# An antibody Fv against a HicA family toxin

The binder covers a mixed surface on a gammaproteobacterial HicA family toxin, from a type II toxin-antitoxin system. The patch runs from a set of strands, across an exposed loop, to a helix bearing both leucines and lysines. All structures and binding effects described here come from computation, and none has been measured.

Target sequence: MSQHNKYLTKMRSNPHNWRIEQIESIAHQYQVTVRKTSGSHVIFSHPNLIELLSIPAHRPIKPIYVKKFVKLIELLQSIKNEHS

Starting Fv: VH: EVQLVESGGVVVQPGGSLRLSCAASGFDFDKYYMSWVRQAPGKGLEWVSLINPVDGRKYYADSVKGRFTISRDNSKNSLYLQMSSLRAEDTALYYCASQHAYLNVTPPDIKDVWGKGTTVTVSS VL: DIQMTQSPSSLSASVGDRVTITCQASQVIVNLLNWYQQKPGKAPKLLIYDASKLKTGVPSRFSGSGSGTDFTFTISSLQPEDIATYYCQQYLAPPLTFGPGTKVDIK

The predicted pose of the binder on its target:
């Protein structure tokens, strides 16, 4: 459907070989707040969710974290009444 | 030892103001959402307010929005609730509590920490 | 805002009985639901998170199930120390709404 969904579909089908910068770029497209920590972790949050996600930026990004990022976005998409 | 200790609850007049404090110890306070939850005598739990540990974003129940302000000082491991325009229906035991919110945290790391509460009574 | 309801509001049961409490959300919350126990005069204690996952140290007689809007909390064999009020709470999105509570007593 949208450009954003194409990236999520790619991440879902192949969670390997993603860089933290790519995950951050996709996060911004979904208005997910990105905060970098001094310990080389990146924290992802959104005002409409309480859930937080901390990803170690060390390469390679483990597939489990890419899968959790997709889950975070899917939680955002599951919220009804996004226009009210 | 893991602990939350509330203070500042007193008897106050309607329309008055009051500041509650909550001191945390024994855990990484700056990693957790912190909440205020209240319980009127003989009643259930009512969520009051929440503050994000990362960006400090604040959330309020409609019943207190515009009257209460949550804040935190991570250097002092302290949480605060500034209350104004107090009403009789604000009479309650006020709990300070941690809130689990990290998607990638497993069960041993989940913090469920509550204080014993501090009593606010709004009466003339 | 997400409204939470619970049923029943109170119940009495005998030691050894199976106790079931239900909780409903006004909109889909996936599985982001807590069950708290509050004994008289005490602060609430988290028993179950993510609708069905037991917190470490919680006895196995407590369980939870459900997804979406309909959730169930079960005590498989009621014990005297389980006298408490039980609350569900959604944590998908603020406000982090509690249910009204279910008071459980021993006959």
């Amino acid at each position: 459907m949208s450009q954003h969904n194409k990236y999520l579909t790619k991440m879902r089908s192949n969670p390997h070989n993603w860089r933290i910068e790519q995950i951050e770029s996709i996060a911004h497209q979904y208005q997910v707040t990105v905060r970098k920590t001094s310990g080389s972790h990146v924290i992802f949050s959104h005002p409409n969710l309480i859930e937080l996600l901390s990803i170690p930026a060390h390469r390679p990004i483990k597939p489990i974290y890419v899968k959790k990022f997709v889950k975070l976005i899917e939680l955002l998409q599951s919220i009804k009444n996004e226009h009210s | 030892e893991v602990q939350l200790v509330e203070s500042g609850g007193v008897v106050v007049q309607p329309g008055g103001s009051l500041r509650l404090s909550c001191a945390a110890s024994g855990f990484d306070f700056d990693k957790y959402y912190m909440s205020w939850v209240r319980q009127a005598p003989g009643k259930g739990l009512e969520w009051v307010s929440l503050i994000n540990p990362v960006d400090g974003r604040k959330y309020y129940a409609d019943s207190v929005k515009g009257r209460f302000t949550i804040s935190r000082d991570n250097s002092k491991n302290s949480l605060y609730l500034q209350m104004s325009s107090l009403r009789a229906e604000d009479t309650a035991l006020y709990y300070c509590a941690s809130q689990h919110a990290y998607l990638n945290v497993t069960p041993p790391d989940i913090k469920d920490v509550w204080g014993k509460g501090t009593t606010v009574t709004v009466s003339s | 805002d997400i409204q939470m309801t619970q049923s029943p509001s109170s119940l009495s049961a005998s030691v050894g009985d199976r106790v079931t409490i239900t909780c409903q959300a006004s909109q889909v919350i996936v599985n982001l639901l807590n069950w708290y126990q509050q004994k008289p005069g005490k602060a609430p204690k988290l028993l179950i998170y993510d609708a069905s996952k037991l917190k470490t140290g919680v006895p196995s007689r407590f369980s939870g199930s459900g997804s979406g809007t309909d959730f169930t909390f079960t005590i498989s064999s009621l014990q005297p120390e389980d006298i408490a009020t039980y609350y569900c709470q959604q944590y998908l999105a603020p406000p982090l709404t509690f249910g009204p509570g279910t008071k459980v007593d021993i006959k």

Residues are numbered sequentially along each chain, not by an antibody scheme. Binder residues carry VH or VL, and all others belong to the target. Each variant is made from, and compared with, the incumbent, the best design so far.

## The VH loops

Assuming the binder acquires VH Asn52→Ser, the complex is predicted to be about as stable as before. The asparagine in CDR-H2 only grazes Leu52, and serine makes no lasting contact, so there is probably little to lose.

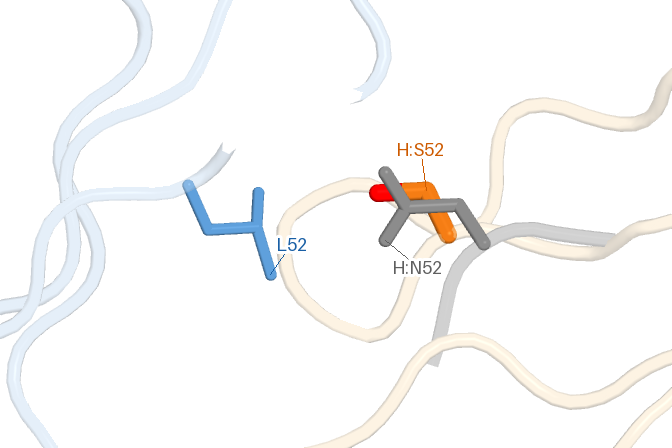
VH Asn52→Ser near Leu52, with the old side chain gray, the new one orange and the target blue. These views use one predicted model apiece and draw its polar contacts as dashes; a bond that most other predictions lack is treated as absent in the text.

The modeled complex suggests that VH Arg57→Phe leaves binding essentially unchanged. Both side chains rest against Pro47 in the target's loop, a contact that apparently needs no positive charge.

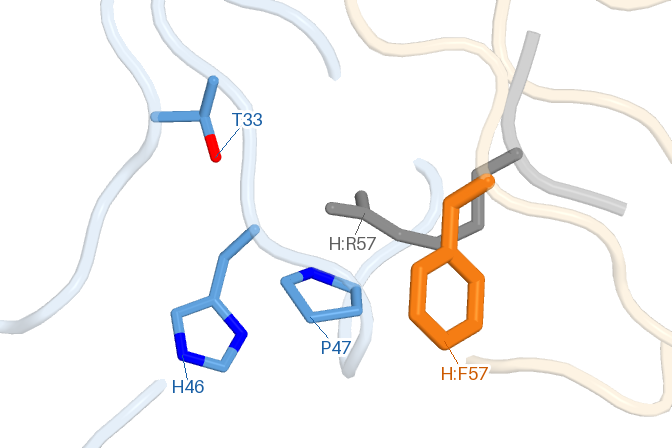
VH Arg57→Phe with Thr33, His46 and Pro47.

Within CDR-H3, VH Leu103→Asn makes little difference to predicted affinity. The leucine lies against Glu51, Leu53, Lys68 and Leu72, and its backbone hydrogen-bonds to Glu51 and Leu52. Asparagine holds none of these contacts steadily, a loss that leaves the even outcome unexplained.

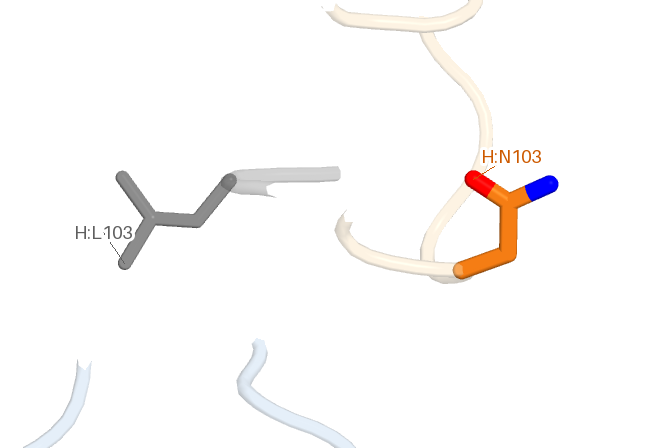
VH Leu103→Asn, with the old binder laid onto the new pose and no target residue near enough to draw.

## The VL loops

With VL Leu92→His installed, the Fv is expected to be an inferior binder. This CDR-L3 leucine sits against Leu49 and Ile79 and shares a backbone hydrogen bond with Ile50. The histidine variant cannot be placed reliably, but a polar ring plausibly suits these aliphatic neighbors poorly.

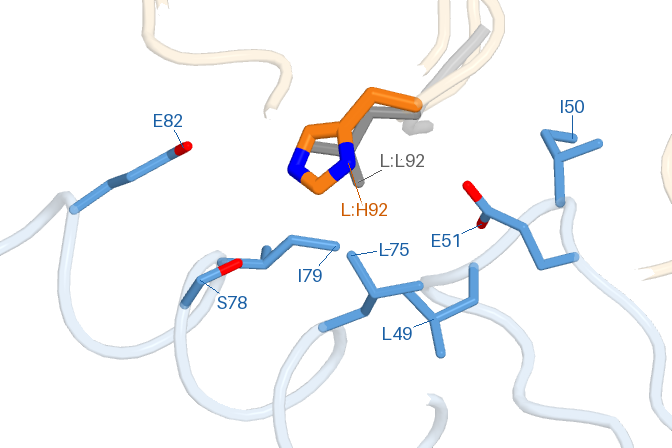
VL Leu92→His among Leu49, Ile50, Leu75 and Ile79.

Judged against the incumbent, VL Leu92→Lys confers diminished predicted binding. The pose is again too uncertain to read for contacts. Together, the two replacements suggest that this spot prefers a hydrophobic side chain.

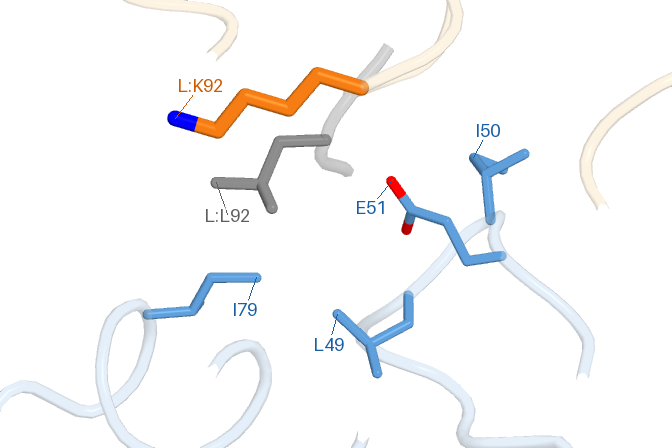
VL Leu92→Lys with Leu49, Ile50, Glu51 and Ile79.

Should the binder acquire VL Leu32→Asn, the computed stability of the complex stays about the same. In CDR-L1, nonpolar contact with Glu51 gives way to a hydrogen bond with it, apparently an even trade. The starting design remains the incumbent.

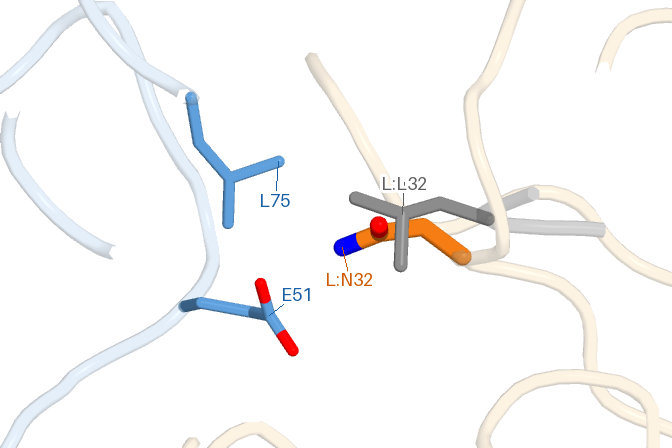
VL Leu32→Asn beside Glu51 and Leu75.

## Around Ile50 and Glu51

Modeling suggests that VH Ala101→Tyr neither tightens nor loosens binding appreciably. Tyrosine keeps alanine's contact with Ile50 and its backbone hydrogen bond to Leu52. Elsewhere, VH Asn52 reaches Ser45, VH Val54 meets Thr33 and VH Tyr102 meets Leu53, while VL Tyr91 leaves Ile50. The rearrangement brings no clear benefit.

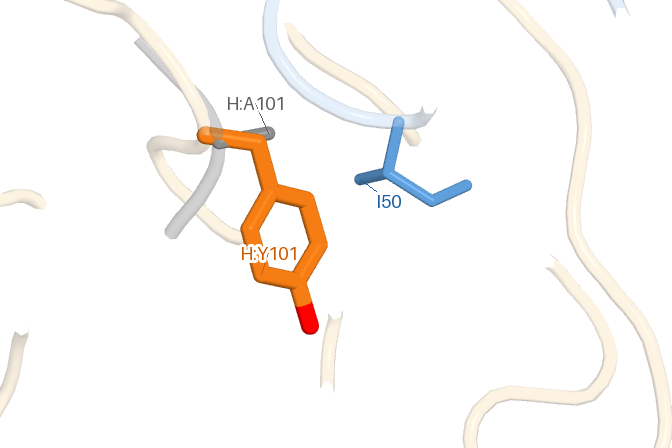
VH Ala101→Tyr next to Ile50.

Within CDR-L1, VL Leu32→Lys increases predicted affinity, and the edit is carried forward. Leucine merely touches Glu51, whereas lysine forms a salt bridge with it and also lies along Leu75. Since neutral asparagine brings no gain here, the charge probably matters, and it may also offset the repulsion between VL Asp50 and Glu51. The shifts at VH Asn52, VH Tyr102 and VL Tyr91 recur from the previous variant, so they are unlikely to be the whole cause.

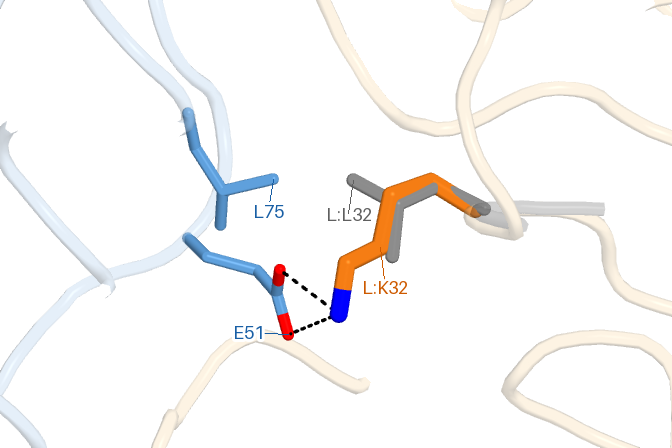
VL Leu32→Lys with Glu51 and Leu75.

With VL Tyr91→Ile in place, the model predicts a poorer binder. In the incumbent, the tyrosine leans on Glu51. Isoleucine only brushes Ile50, and the hydrogen bond from VH Asn52 to Ser45 disappears. The shorter, branched side chain seems unable to fill the ring's space.

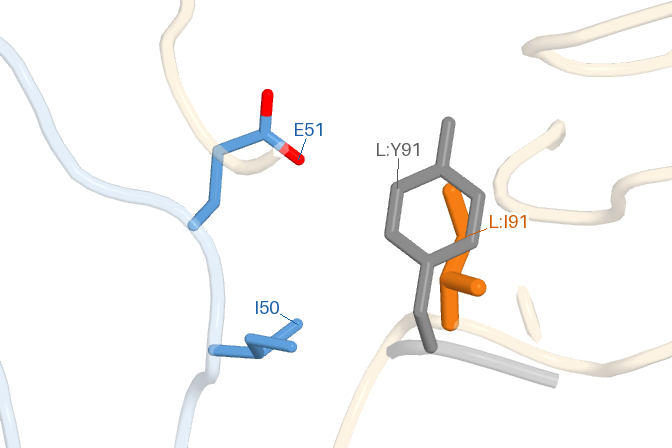
VL Tyr91→Ile near Ile50 and Glu51.

## CDR-H2 and the target's strands

Against the incumbent, VH Val54→Gln confers improved binding in the model and is kept. Valine touches Ile43, Ser45 and Leu52. Glutamine retains Ile43 and adds a hydrogen bond to Arg35 involving the backbone, while VL Leu92 regains Leu49. However, VH Asp30 loses its salt bridge and hydrogen bond to Arg35, and VH Asn52 loses Ser45. A longer polar residue may suit this strand surface, though such mixed changes leave the cause uncertain.

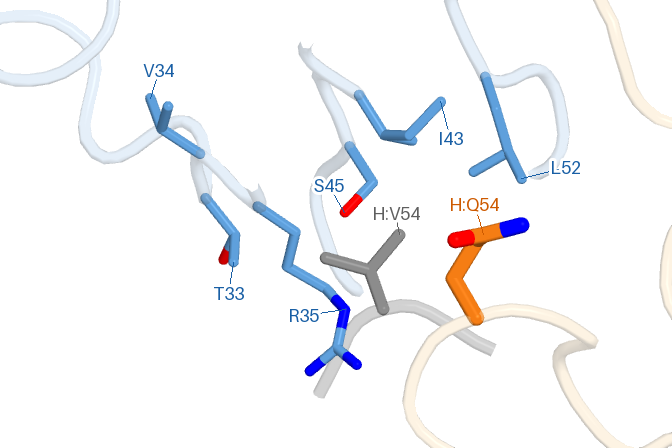
VH Val54→Gln with Arg35, Ile43, Ser45 and Leu52.

If the binder acquires VH Asp55→Glu, the complex is predicted to be much less stable. Aspartate rests against Arg35, and glutamate makes a salt bridge with it. VH Arg57 also gains a hydrogen bond to Thr33, and VL Tyr91 returns to Ile50, but VH Gln54 comes off Ile43. The extra methylene may disturb the loop, although the contacts hardly explain so large a drop.

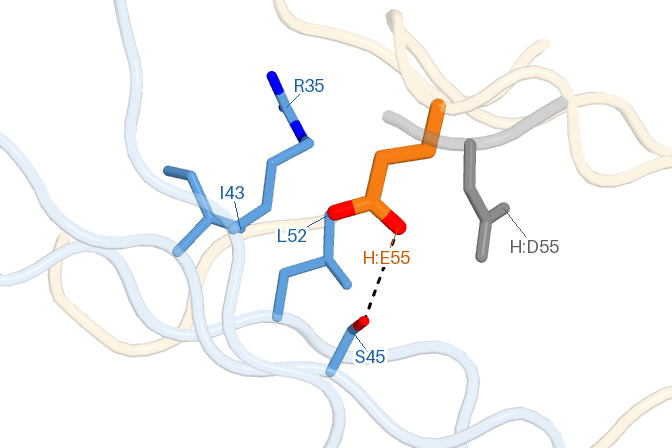
VH Asp55→Glu with Arg35, Ile43, Ser45 and Leu52.

The modeled complex indicates that VH Asn52→Leu loosens binding sharply. Asparagine skims Leu52, leucine skims both Ile50 and Leu52, and VH Leu50 gains contact with Ile50. Nothing here accounts for the penalty. Since serine is tolerated in the starting design, the loop may need a small polar residue to hold its shape.

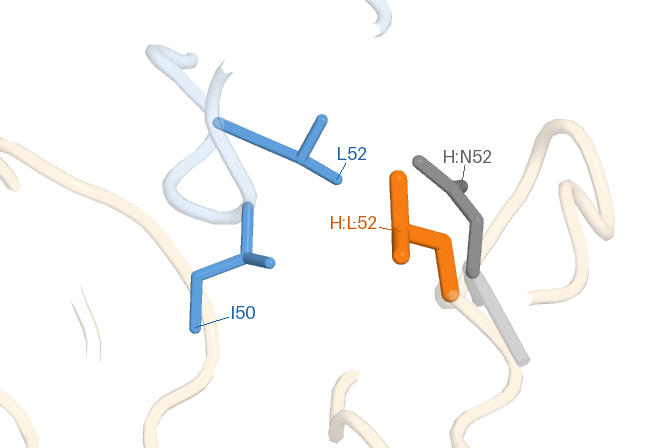
VH Asn52→Leu beside Ile50 and Leu52.

## Between strand and helix

Within CDR-H3, VH Tyr102→Val greatly decreases predicted affinity. Tyrosine spans Leu52, Leu53 and Ser54, while valine scarcely reaches Leu52. Neighboring VH Leu103 also loses Glu51, Leu72 and its backbone hydrogen bond to Leu52. The ring therefore appears both to cover the strand and to hold the loop against it.

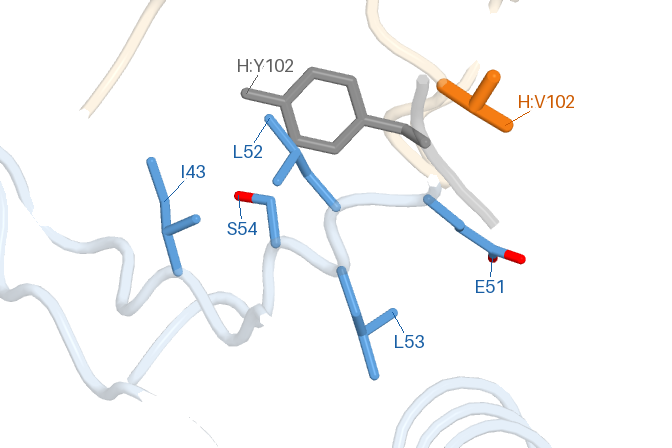
VH Tyr102→Val with Leu52, Leu53 and Ser54.

With VH Asn104→Asp installed, the Fv is expected to be a superior binder, and it becomes the incumbent. Asparagine touches Leu53 and hydrogen-bonds to the Ser54 backbone. Aspartate instead lies against Lys68 and Lys71 on the helix, forming a salt bridge with Lys71. The two side chains are nearly the same size, so charge pairing is the likely benefit, even though VL Leu92 loses Leu49.

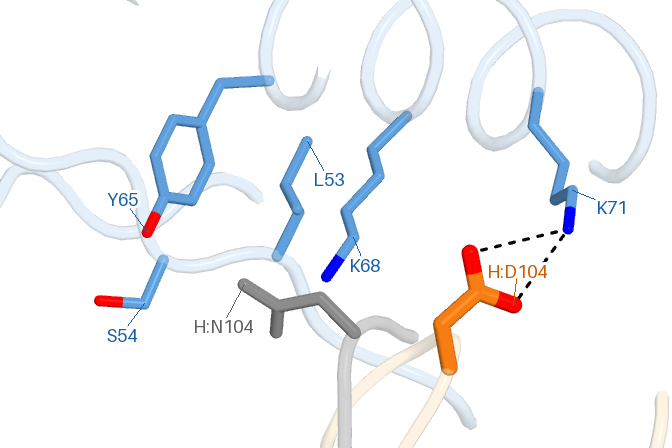
VH Asn104→Asp with Leu53, Ser54, Lys68 and Lys71.

Judged against this incumbent, the reversion VL Lys32→Leu confers greatly diminished predicted binding. Leucine still touches Glu51 and Leu75, but the salt bridge is gone. VH Ala101 loses its packing against Leu52, and VH Tyr102 leaves Leu53 and Ser54. New contacts from VH Leu50 to Ile50, VH Val105 to Lys68 and VL Leu92 to Leu49 do not compensate. This supports the inference that lysine's charge is what counts here.

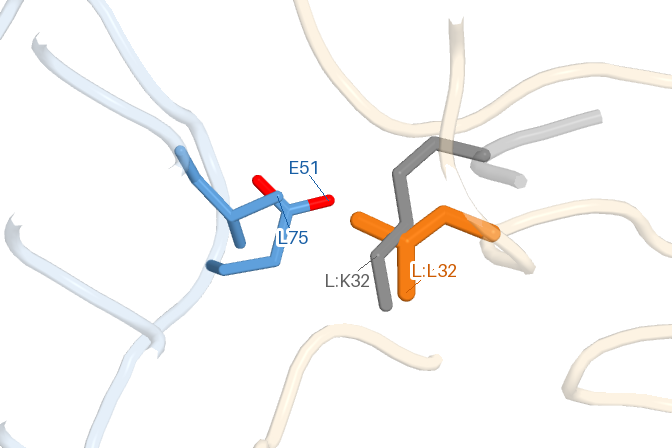
VL Lys32→Leu with Glu51 and Leu75.

## The resulting complex

The best design carries VL Leu32→Lys/VH Val54→Gln/VH Asn104→Asp. It is predicted to bind far better than the starting Fv, with a confidently modeled interface.

Final Fv: VH: EVQLVESGGVVVQPGGSLRLSCAASGFDFDKYYMSWVRQAPGKGLEWVSLINPQDGRKYYADSVKGRFTISRDNSKNSLYLQMSSLRAEDTALYYCASQHAYLDVTPPDIKDVWGKGTTVTVSS VL: DIQMTQSPSSLSASVGDRVTITCQASQVIVNKLNWYQQKPGKAPKLLIYDASKLKTGVPSRFSGSGSGTDFTFTISSLQPEDIATYYCQQYLAPPLTFGPGTKVDIK

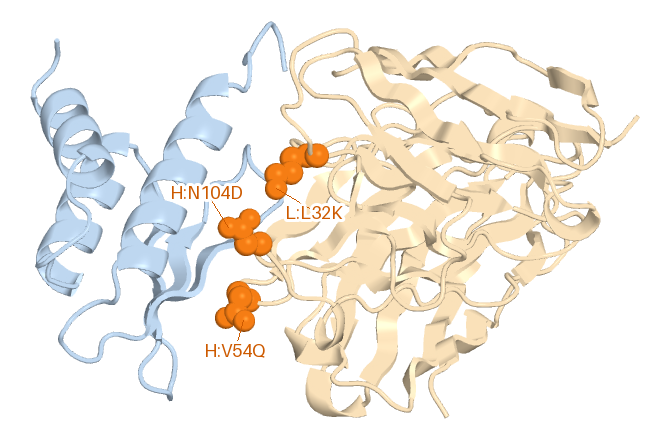
The whole final complex, with the target pale blue, the binder pale orange and the changed side chains as orange spheres.

## What the target wants

The predictions favor a hydrophobic center around Ile50 and Leu52, secured by backbone hydrogen bonds from VH Ala101, VH Leu103 and VL Leu92. VH Tyr33 and VH Tyr59, both untested, add bonds to the backbone of the target's loop. The models prefer a large ring at VH 102 along the strand, tyrosine over isoleucine at VL 91, and a nonpolar side chain at VL 92 beside Leu75 and Ile79.

Around that center, they favor complementary charges: lysine at VL 32 for Glu51, and aspartate at VH 104 for Lys68 and Lys71. In CDR-H2 they favor glutamine at VH 54, aspartate at VH 55 and a small polar residue at VH 52. VH 57, VH 101 and VH 103 each tolerate a very different side chain, though only in tests on the starting design.

The predictions argue against shrinking VH Tyr102 or VL Tyr91, putting histidine or lysine at VL 92, placing leucine at VH 52, and removing the charge at VL 32. They also argue against lengthening VH Asp55, where a new salt bridge accompanies much weaker modeled binding.